Mutations in a nanobody designed against a kinesin light chain

The starting design is a nanobody modelled against the helices of a kinesin light chain sequence from Prymnesiophyceae. All structures and binding outcomes here are computed estimates, not measurements.

Target: MGARVHALFGSGRYSEALNVAEQQMRLLKESYGVSHHEYATAMNNVATLYQALGRYKEAEPLLLEASRIQERTLGNDHPHTVASLSNLATVYEAMGESARAAAMQKLVKEMKVTWEKKQKAASKGRR

Starting nanobody: QVQLQESGGGLVQAGGSLRLSCAASERLDDDYSVGWFRQAPGREREFLAQIDLWLGSTYYAESVKDRTTISRDNAKNTVYLEMNNLNADDTGIYFCAAIRFGKYPIPPLYEYWGQGTQVTVSS

Computed backbone of the complex, before any changes:
Amino acid sequence: MGARVHALFGSGRYSEALNVAEQQMRLLKESYGVSHHEYATAMNNVATLYQALGRYKEAEPLLLEASRIQERTLGNDHPHTVASLSNLATVYEAMGESARAAAMQKLVKEMKVTWEKKQKAASKGRR
Amino acid sequence: QVQLQESGGGLVQAGGSLRLSCAASERLDDDYSVGWFRQAPGREREFLAQIDLWLGSTYYAESVKDRTTISRDNAKNTVYLEMNNLNADDTGIYFCAAIRFGKYPIPPLYEYWGQGTQVTVSS
Repeated sequence: MGARVHALFGSGRYSEALNVAEQQMRLLKESYGVSHHEYATAMNNVATLYQALGRYKEAEPLLLEASRIQERTLGNDHPHTVASLSNLATVYEAMGESARAAAMQKLVKEMKVTWEKKQKAASKGRR
Repeated sequence: QVQLQESGGGLVQAGGSLRLSCAASERLDDDYSVGWFRQAPGREREFLAQIDLWLGSTYYAESVKDRTTISRDNAKNTVYLEMNNLNADDTGIYFCAAIRFGKYPIPPLYEYWGQGTQVTVSS
């Protein structure tokens, strides 16, 4: 999927990349429904393009919903959930919502610690 | 404030390789990602590669991914960019930059930027 979006994004053609990414997001919604982690990934891609275009108000709801789907399907501290909330923190910072950004940053740091602990425990159990 | 310093630039022959270093004045925590960009005269700044300091995930621009490697040495607070098979189009000023919490290379959101190091590719 992402080859065309990725190429357009890497060359700074954000508006064109957004059009393609939104189309892909709609197709994934139709194929997998609104509670699937693949749909959440598509929402993150669209939100990233909104951020690159300075359209932070459009990025916020996508990142929030993507994180909720990822939390339910992959886990609260899964790296994909961490990524969505990390991006949301940058969106809040760009919107001048410092209290929300700080709260999100604190949560992300706690999630990373929890994930690391789970990986160490799994590593010891799997040896 | 974190200061970033690039090094390793200079004159390189076409077909050769470069290895650039981005040293941070203090340890960047794992909430940061470090990216490399370049700018040729008269052109816009171009993203090359980014590495996330938490899990080490990398992201490369499609145009250079086949010949470019980004890596890190946490003990030295240093991120490296290696690029092979250089040509004249690779001439420009190379910058490193750091972004906190951002997972994708969005230049306006990068918080810290180095001053840049010149790379000149000769034939």

Numbering is sequential along each chain, not by an antibody scheme. In CDR1, D29 and D31 form salt bridges with target lysines. In CDR2, W54 rests against target P79, V82, K112 and W115, while Y59 meets target H6. CDR3 reaches from target F9 to V108. Each variant is compared with its parent, the best design so far.

What does D30R in CDR1 do?

Prediction: It should greatly diminish binding. D30 has a backbone hydrogen bond to target K112, and the variant cannot be placed reliably. Arginine removes a like-charge pairing with target E116, but may be repelled by the nearby lysines.

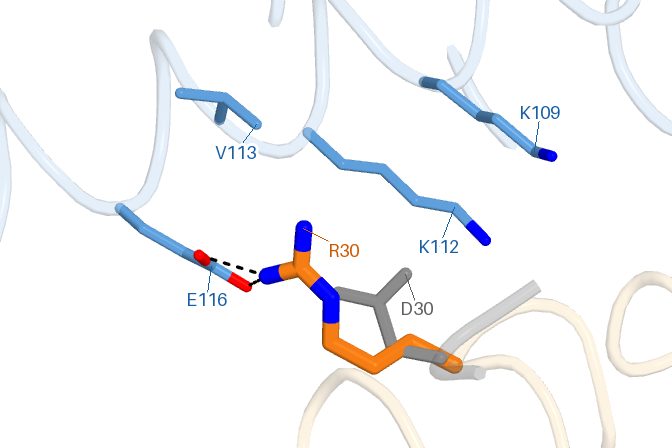
D30R is shown near target K109, K112 and E116, with the old side chain gray, the new one orange and target residues blue. Each close-up shows one of several predicted models, with close polar atoms joined by dashes; the text goes by what most predictions agree on, which may be fewer bonds.

How do W54H and L55S in CDR2 fare with Y104R in CDR3?

Prediction: Binding is predicted to diminish sharply. In the parent, W54 and L55 cover target P79, W54 hydrogen-bonds to target E116, and Y104 touches target T48. No dependable pose emerges. Losing hydrophobic surface is a plausible cause, though no single mutation can be blamed.

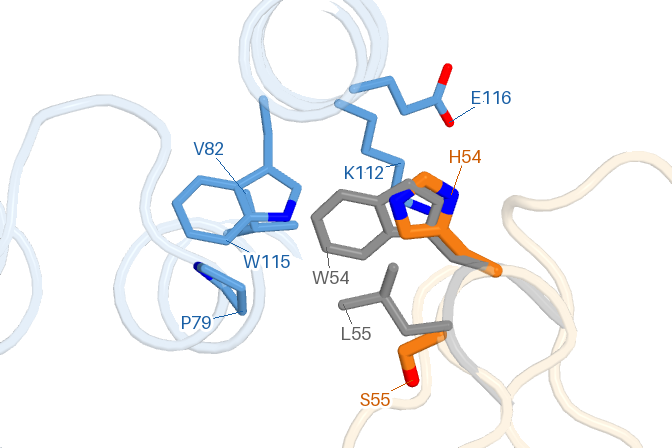
W54H and L55S are overlaid on the parent's pose near target P79, V82 and W115.

What follows from R100Q, Y104D and I106Y in CDR3?

Prediction: Together they are expected to diminish binding greatly. The variant's placement is uncertain. Any relief from removing R100's charge beside target K109 may be outweighed by disturbing Y104 and I106, which both lie against target T48.

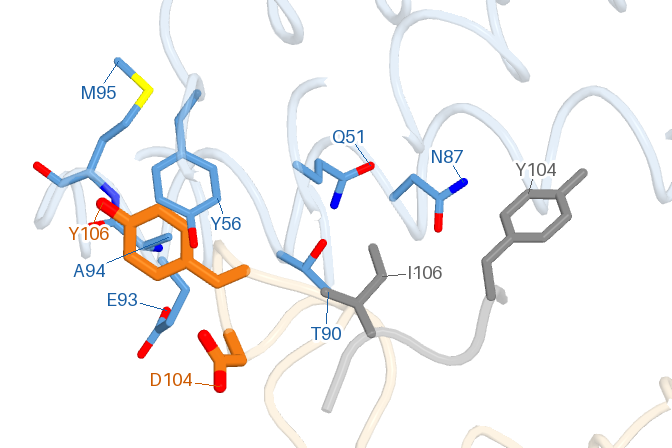
I106Y and Y104D are overlaid on the parent's pose with target Q51, N87 and T90.

What about F101I and G102D in CDR3?

Prediction: Modelled binding diminishes steeply. F101 lies against target S86, Q105 and V108, and G102 grazes target N87 and T90. The variant has no convincing fit, perhaps because it loses the ring or puts a charge where there is little room.

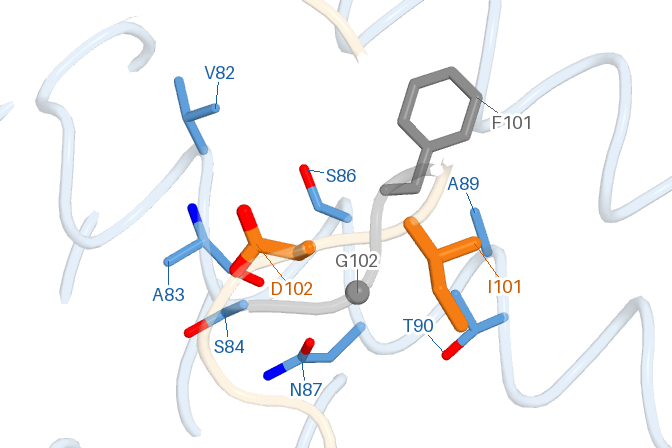
F101I and G102D appear beside target S86, N87 and T90.

How does CDR3 respond to Y104F with I106Y?

Prediction: The pair is predicted to boost binding. I106 touches target T48, Q51 and A52, whereas Y106 spreads across target V5, H6, F9, N45 and T48 and hydrogen-bonds to H6. F104 has no lasting contact. The broader reach of Y106 may help, although the mutations are not tested separately here. Both carry forward.

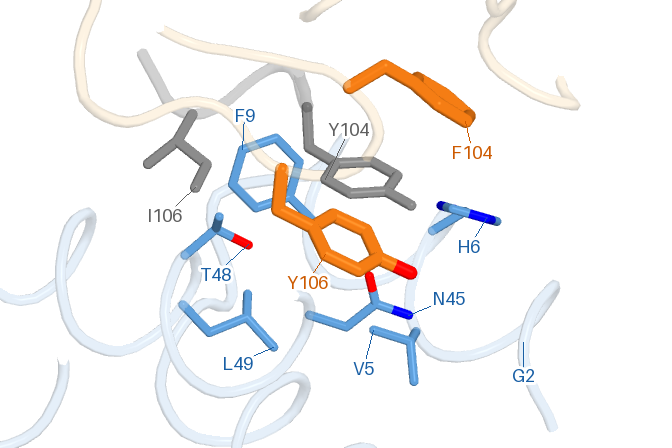
I106Y and Y104F appear with target V5, H6, F9 and N45, with the parent overlaid on the new pose.

What does P108L do in CDR3?

Prediction: It is expected to diminish binding severely. P108 touches target Q51, but leucine finds no stable partner. The nanobody shifts, losing Y106's contact with target N45 and a salt bridge that D30 makes to target K112 in this parent. Proline's rigidity may hold the loop in shape.

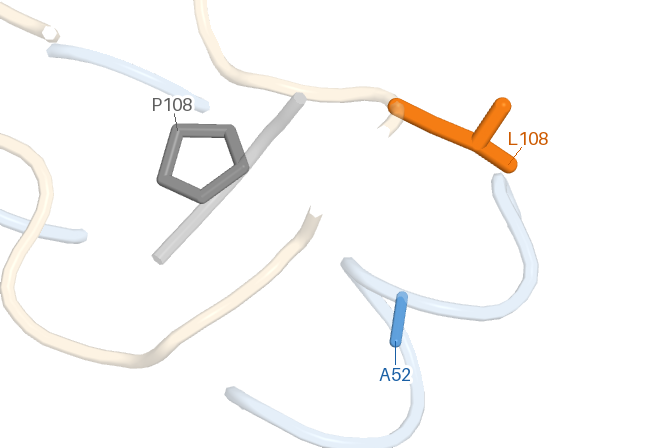
P108L appears near target A52, with the parent overlaid on the new pose.

What if Y59R in CDR2 joins K103L and P108L in CDR3?

Prediction: Computed binding is greatly diminished. The parent's residues touch target H6, A83 and Q51, respectively, and the variant has no trustworthy pose. P108L is damaging alone, so this says little about the other two mutations.

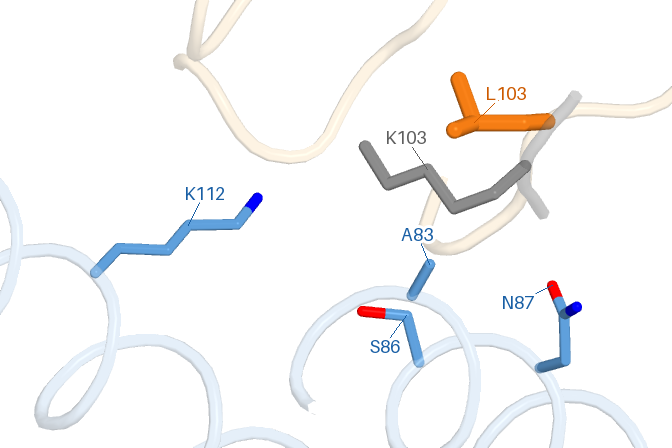
K103L is drawn with target A83, S86, N87 and K112.

What comes of Y59F in CDR2 with K103G and E111K in CDR3?

Prediction: This combination is predicted to boost binding. F59 stays against target H6, and K111 only brushes target E93. G103 gives up packing against target A83 and S86 but keeps the backbone hydrogen bond to N87. Removing the positive charge near target K112 may help, though no variant isolates this. Elsewhere, F101 gains contact with target K109 and D30 loses its salt bridge. This becomes the parent.

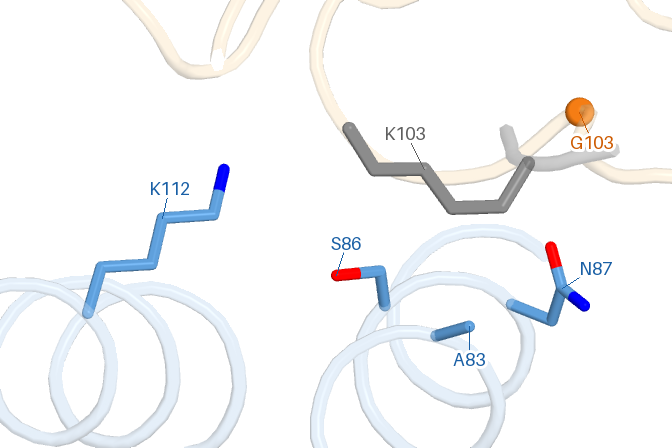
K103G is drawn with target A83, S86, N87 and K112.

What happens with the CDR3 reversion Y106I?

Prediction: Binding is expected to stay about the same. Isoleucine loses the hydrogen bond to target H6 but settles against target N45, T48 and L49, while nanobody E62 gains contact with target A3. Either bulky side chain seems adequate in this parent, which keeps Y106.

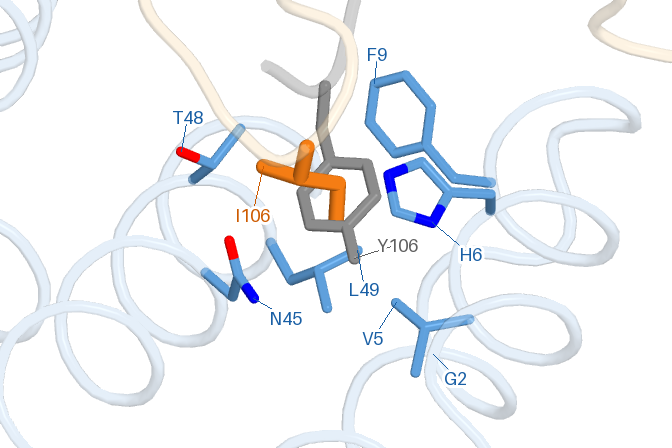
Y106I is shown among target H6, N45, T48 and L49.

How does P107I in CDR3 fare?

Prediction: It should boost binding. Proline touches only target F9. Isoleucine contacts target V5, H6, F9 and N45, and its backbone hydrogen-bonds to target N45 and T48, plausibly helped by the amide hydrogen that proline lacks. Y106 now sits among target T41, N44, A83 and S84. Nanobody F47 and P105 gain contacts with target H6 and H80, respectively, while G103 loses its hydrogen bond. P107I is kept.

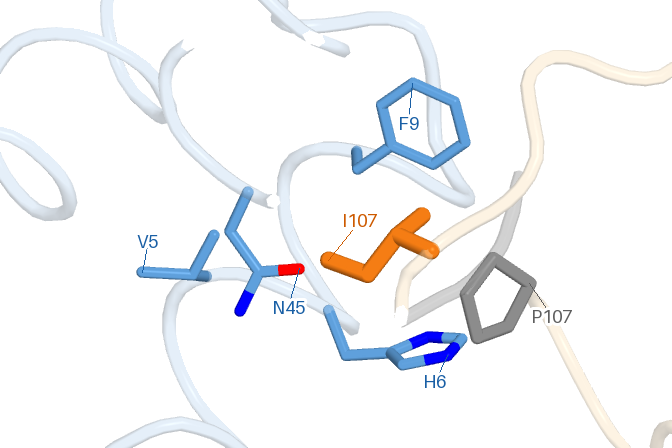
P107I appears with target V5, H6, F9 and N45, with the parent overlaid on the new pose.

What do D30Q and D31G in CDR1 do alongside P105I in CDR3?

Prediction: They are predicted to diminish binding drastically. Glycine cannot replace D31's salt bridges to target K109 and K112, and isoleucine may disturb the loop where P105 meets target H80. With no reliable pose, these remain inferences.

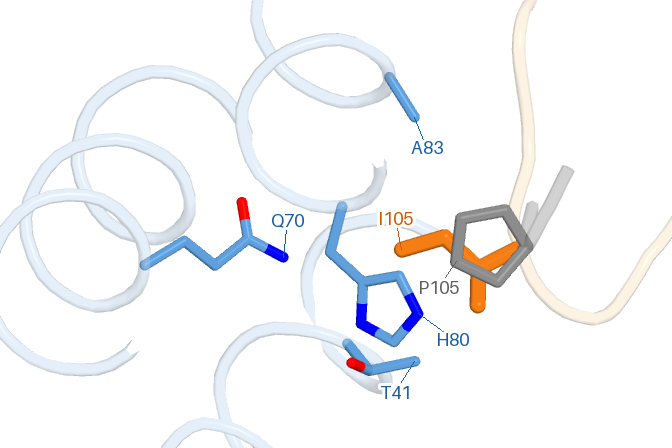
P105I is shown near target T41, Q70, H80 and A83.

What is the effect of F101G in CDR3?

Prediction: Modelled binding diminishes greatly. The ring spans target S86, Q105, V108 and K109, whereas glycine scarcely reaches target S86 and N87. I107 also loses its hydrogen bond to target T48. A new backbone hydrogen bond from G102 to target N87 apparently cannot make up for the lost packing.

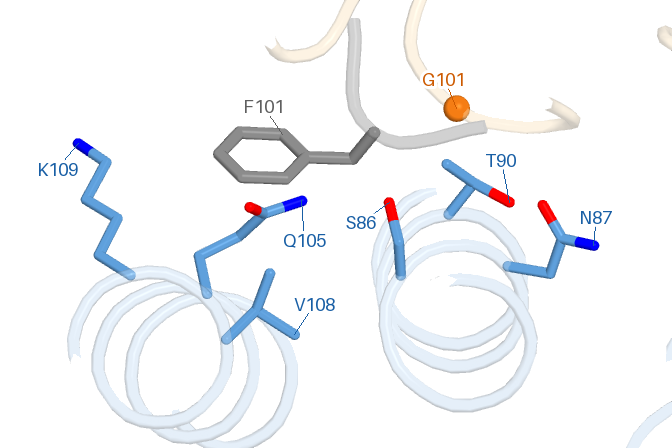
F101G appears with target S86, Q105, V108 and K109.

How do D31K, F59D and F101I, one in each CDR, act together?

Prediction: They should strongly diminish binding. K31 loses the salt bridges to target K109 and K112, and D59 leaves target H6. I101 touches target S86, N87 and T90 but no longer Q105, V108 or K109. Charge reversal and the loss of two rings may all contribute.

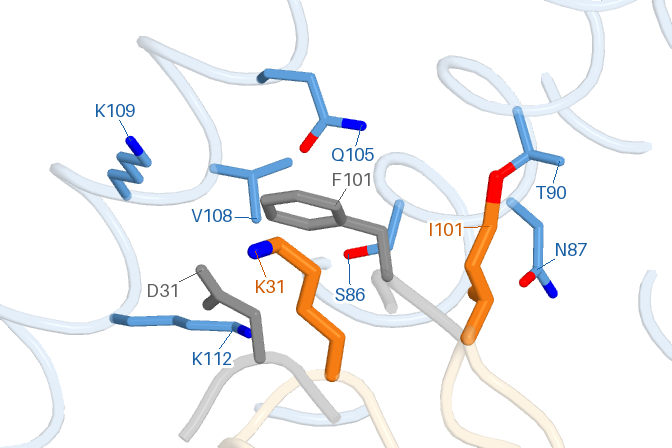
F101I and D31K are drawn with target S86, V108, K109 and K112.

What results from L55I in CDR2 with F101D and Y106D in CDR3?

Prediction: Binding is predicted to diminish sharply. I55 keeps target P79 but loses W115, and D101 makes only glancing contacts. D106 hydrogen-bonds to target H6 and N45, giving up tyrosine's packing and its bonds to target Q70, S84 and the H80 backbone. Small charged side chains probably cover these surfaces poorly.

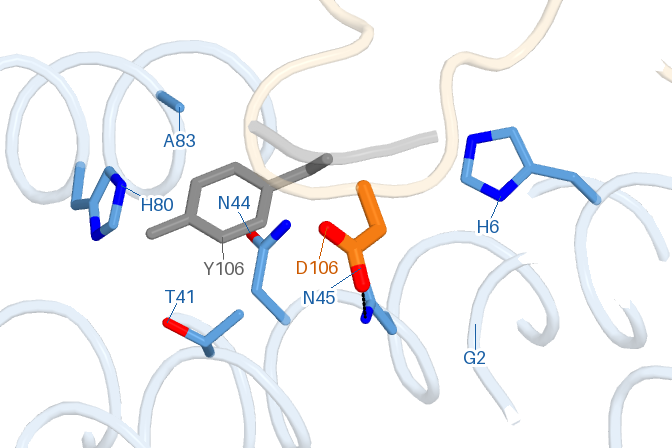
Y106D is shown with target H6, T41, N45 and H80.

What about F104I and I107M in CDR3?

Prediction: Computed binding is essentially unchanged. Either residue at 104 merely skims target A83. M107 retains isoleucine's packing partners and adds target M1 and L49, but lacks its backbone hydrogen bonds, so the effects may cancel. The parent stays.

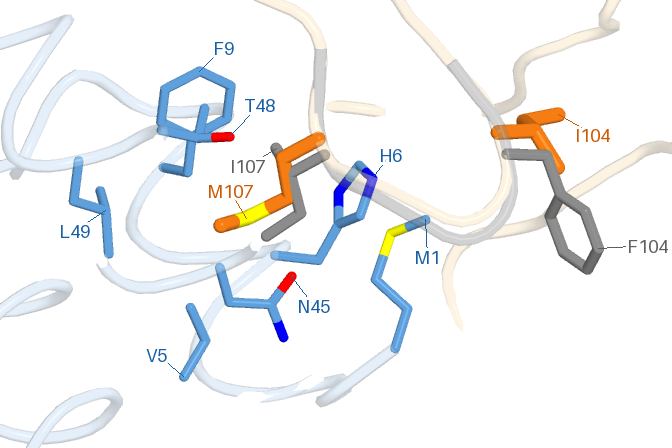
I107M and F104I appear with target M1, F9, N45 and L49.

The best design carries Y59F, K103G, Y104F, I106Y, P107I and E111K, which together are predicted to boost binding greatly over the start.

Final nanobody: QVQLQESGGGLVQAGGSLRLSCAASERLDDDYSVGWFRQAPGREREFLAQIDLWLGSTFYAESVKDRTTISRDNAKNTVYLEMNNLNADDTGIYFCAAIRFGGFPYIPLYKYWGQGTQVTVSS

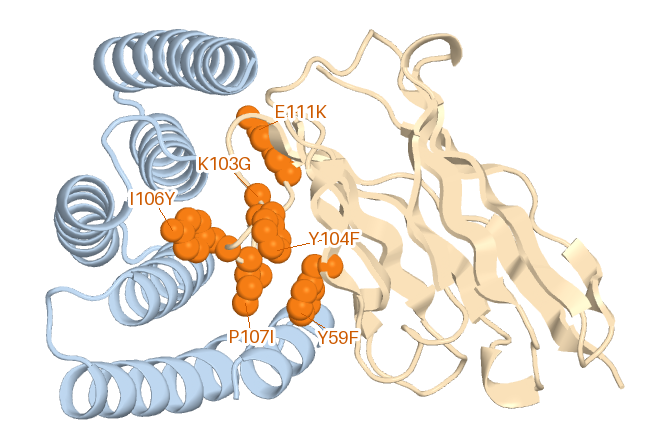
The final complex shows the target in pale blue and the nanobody in pale orange, with mutated side chains as orange spheres.

The predictions favor an acidic CDR1, with D30 and D31 near target K109 and K112, and hydrophobic W54 and L55 over target P79 and W115. In CDR3, they favor an aromatic ring at 101 against target Q105 and V108, proline at 108, and isoleucine or methionine at 107 against target V5, H6 and F9. Position 106 appears to suit a bulky residue, with tyrosine adding hydrogen bonds, while 104 contributes little contact. Framework residues extend the interface, including F47 against target H6 and E44 in a salt bridge with target R13. The predictions argue against positive charge at 30 or 31 and against small or charged replacements for the contacting rings, though only D30R and F101G show those penalties in isolation.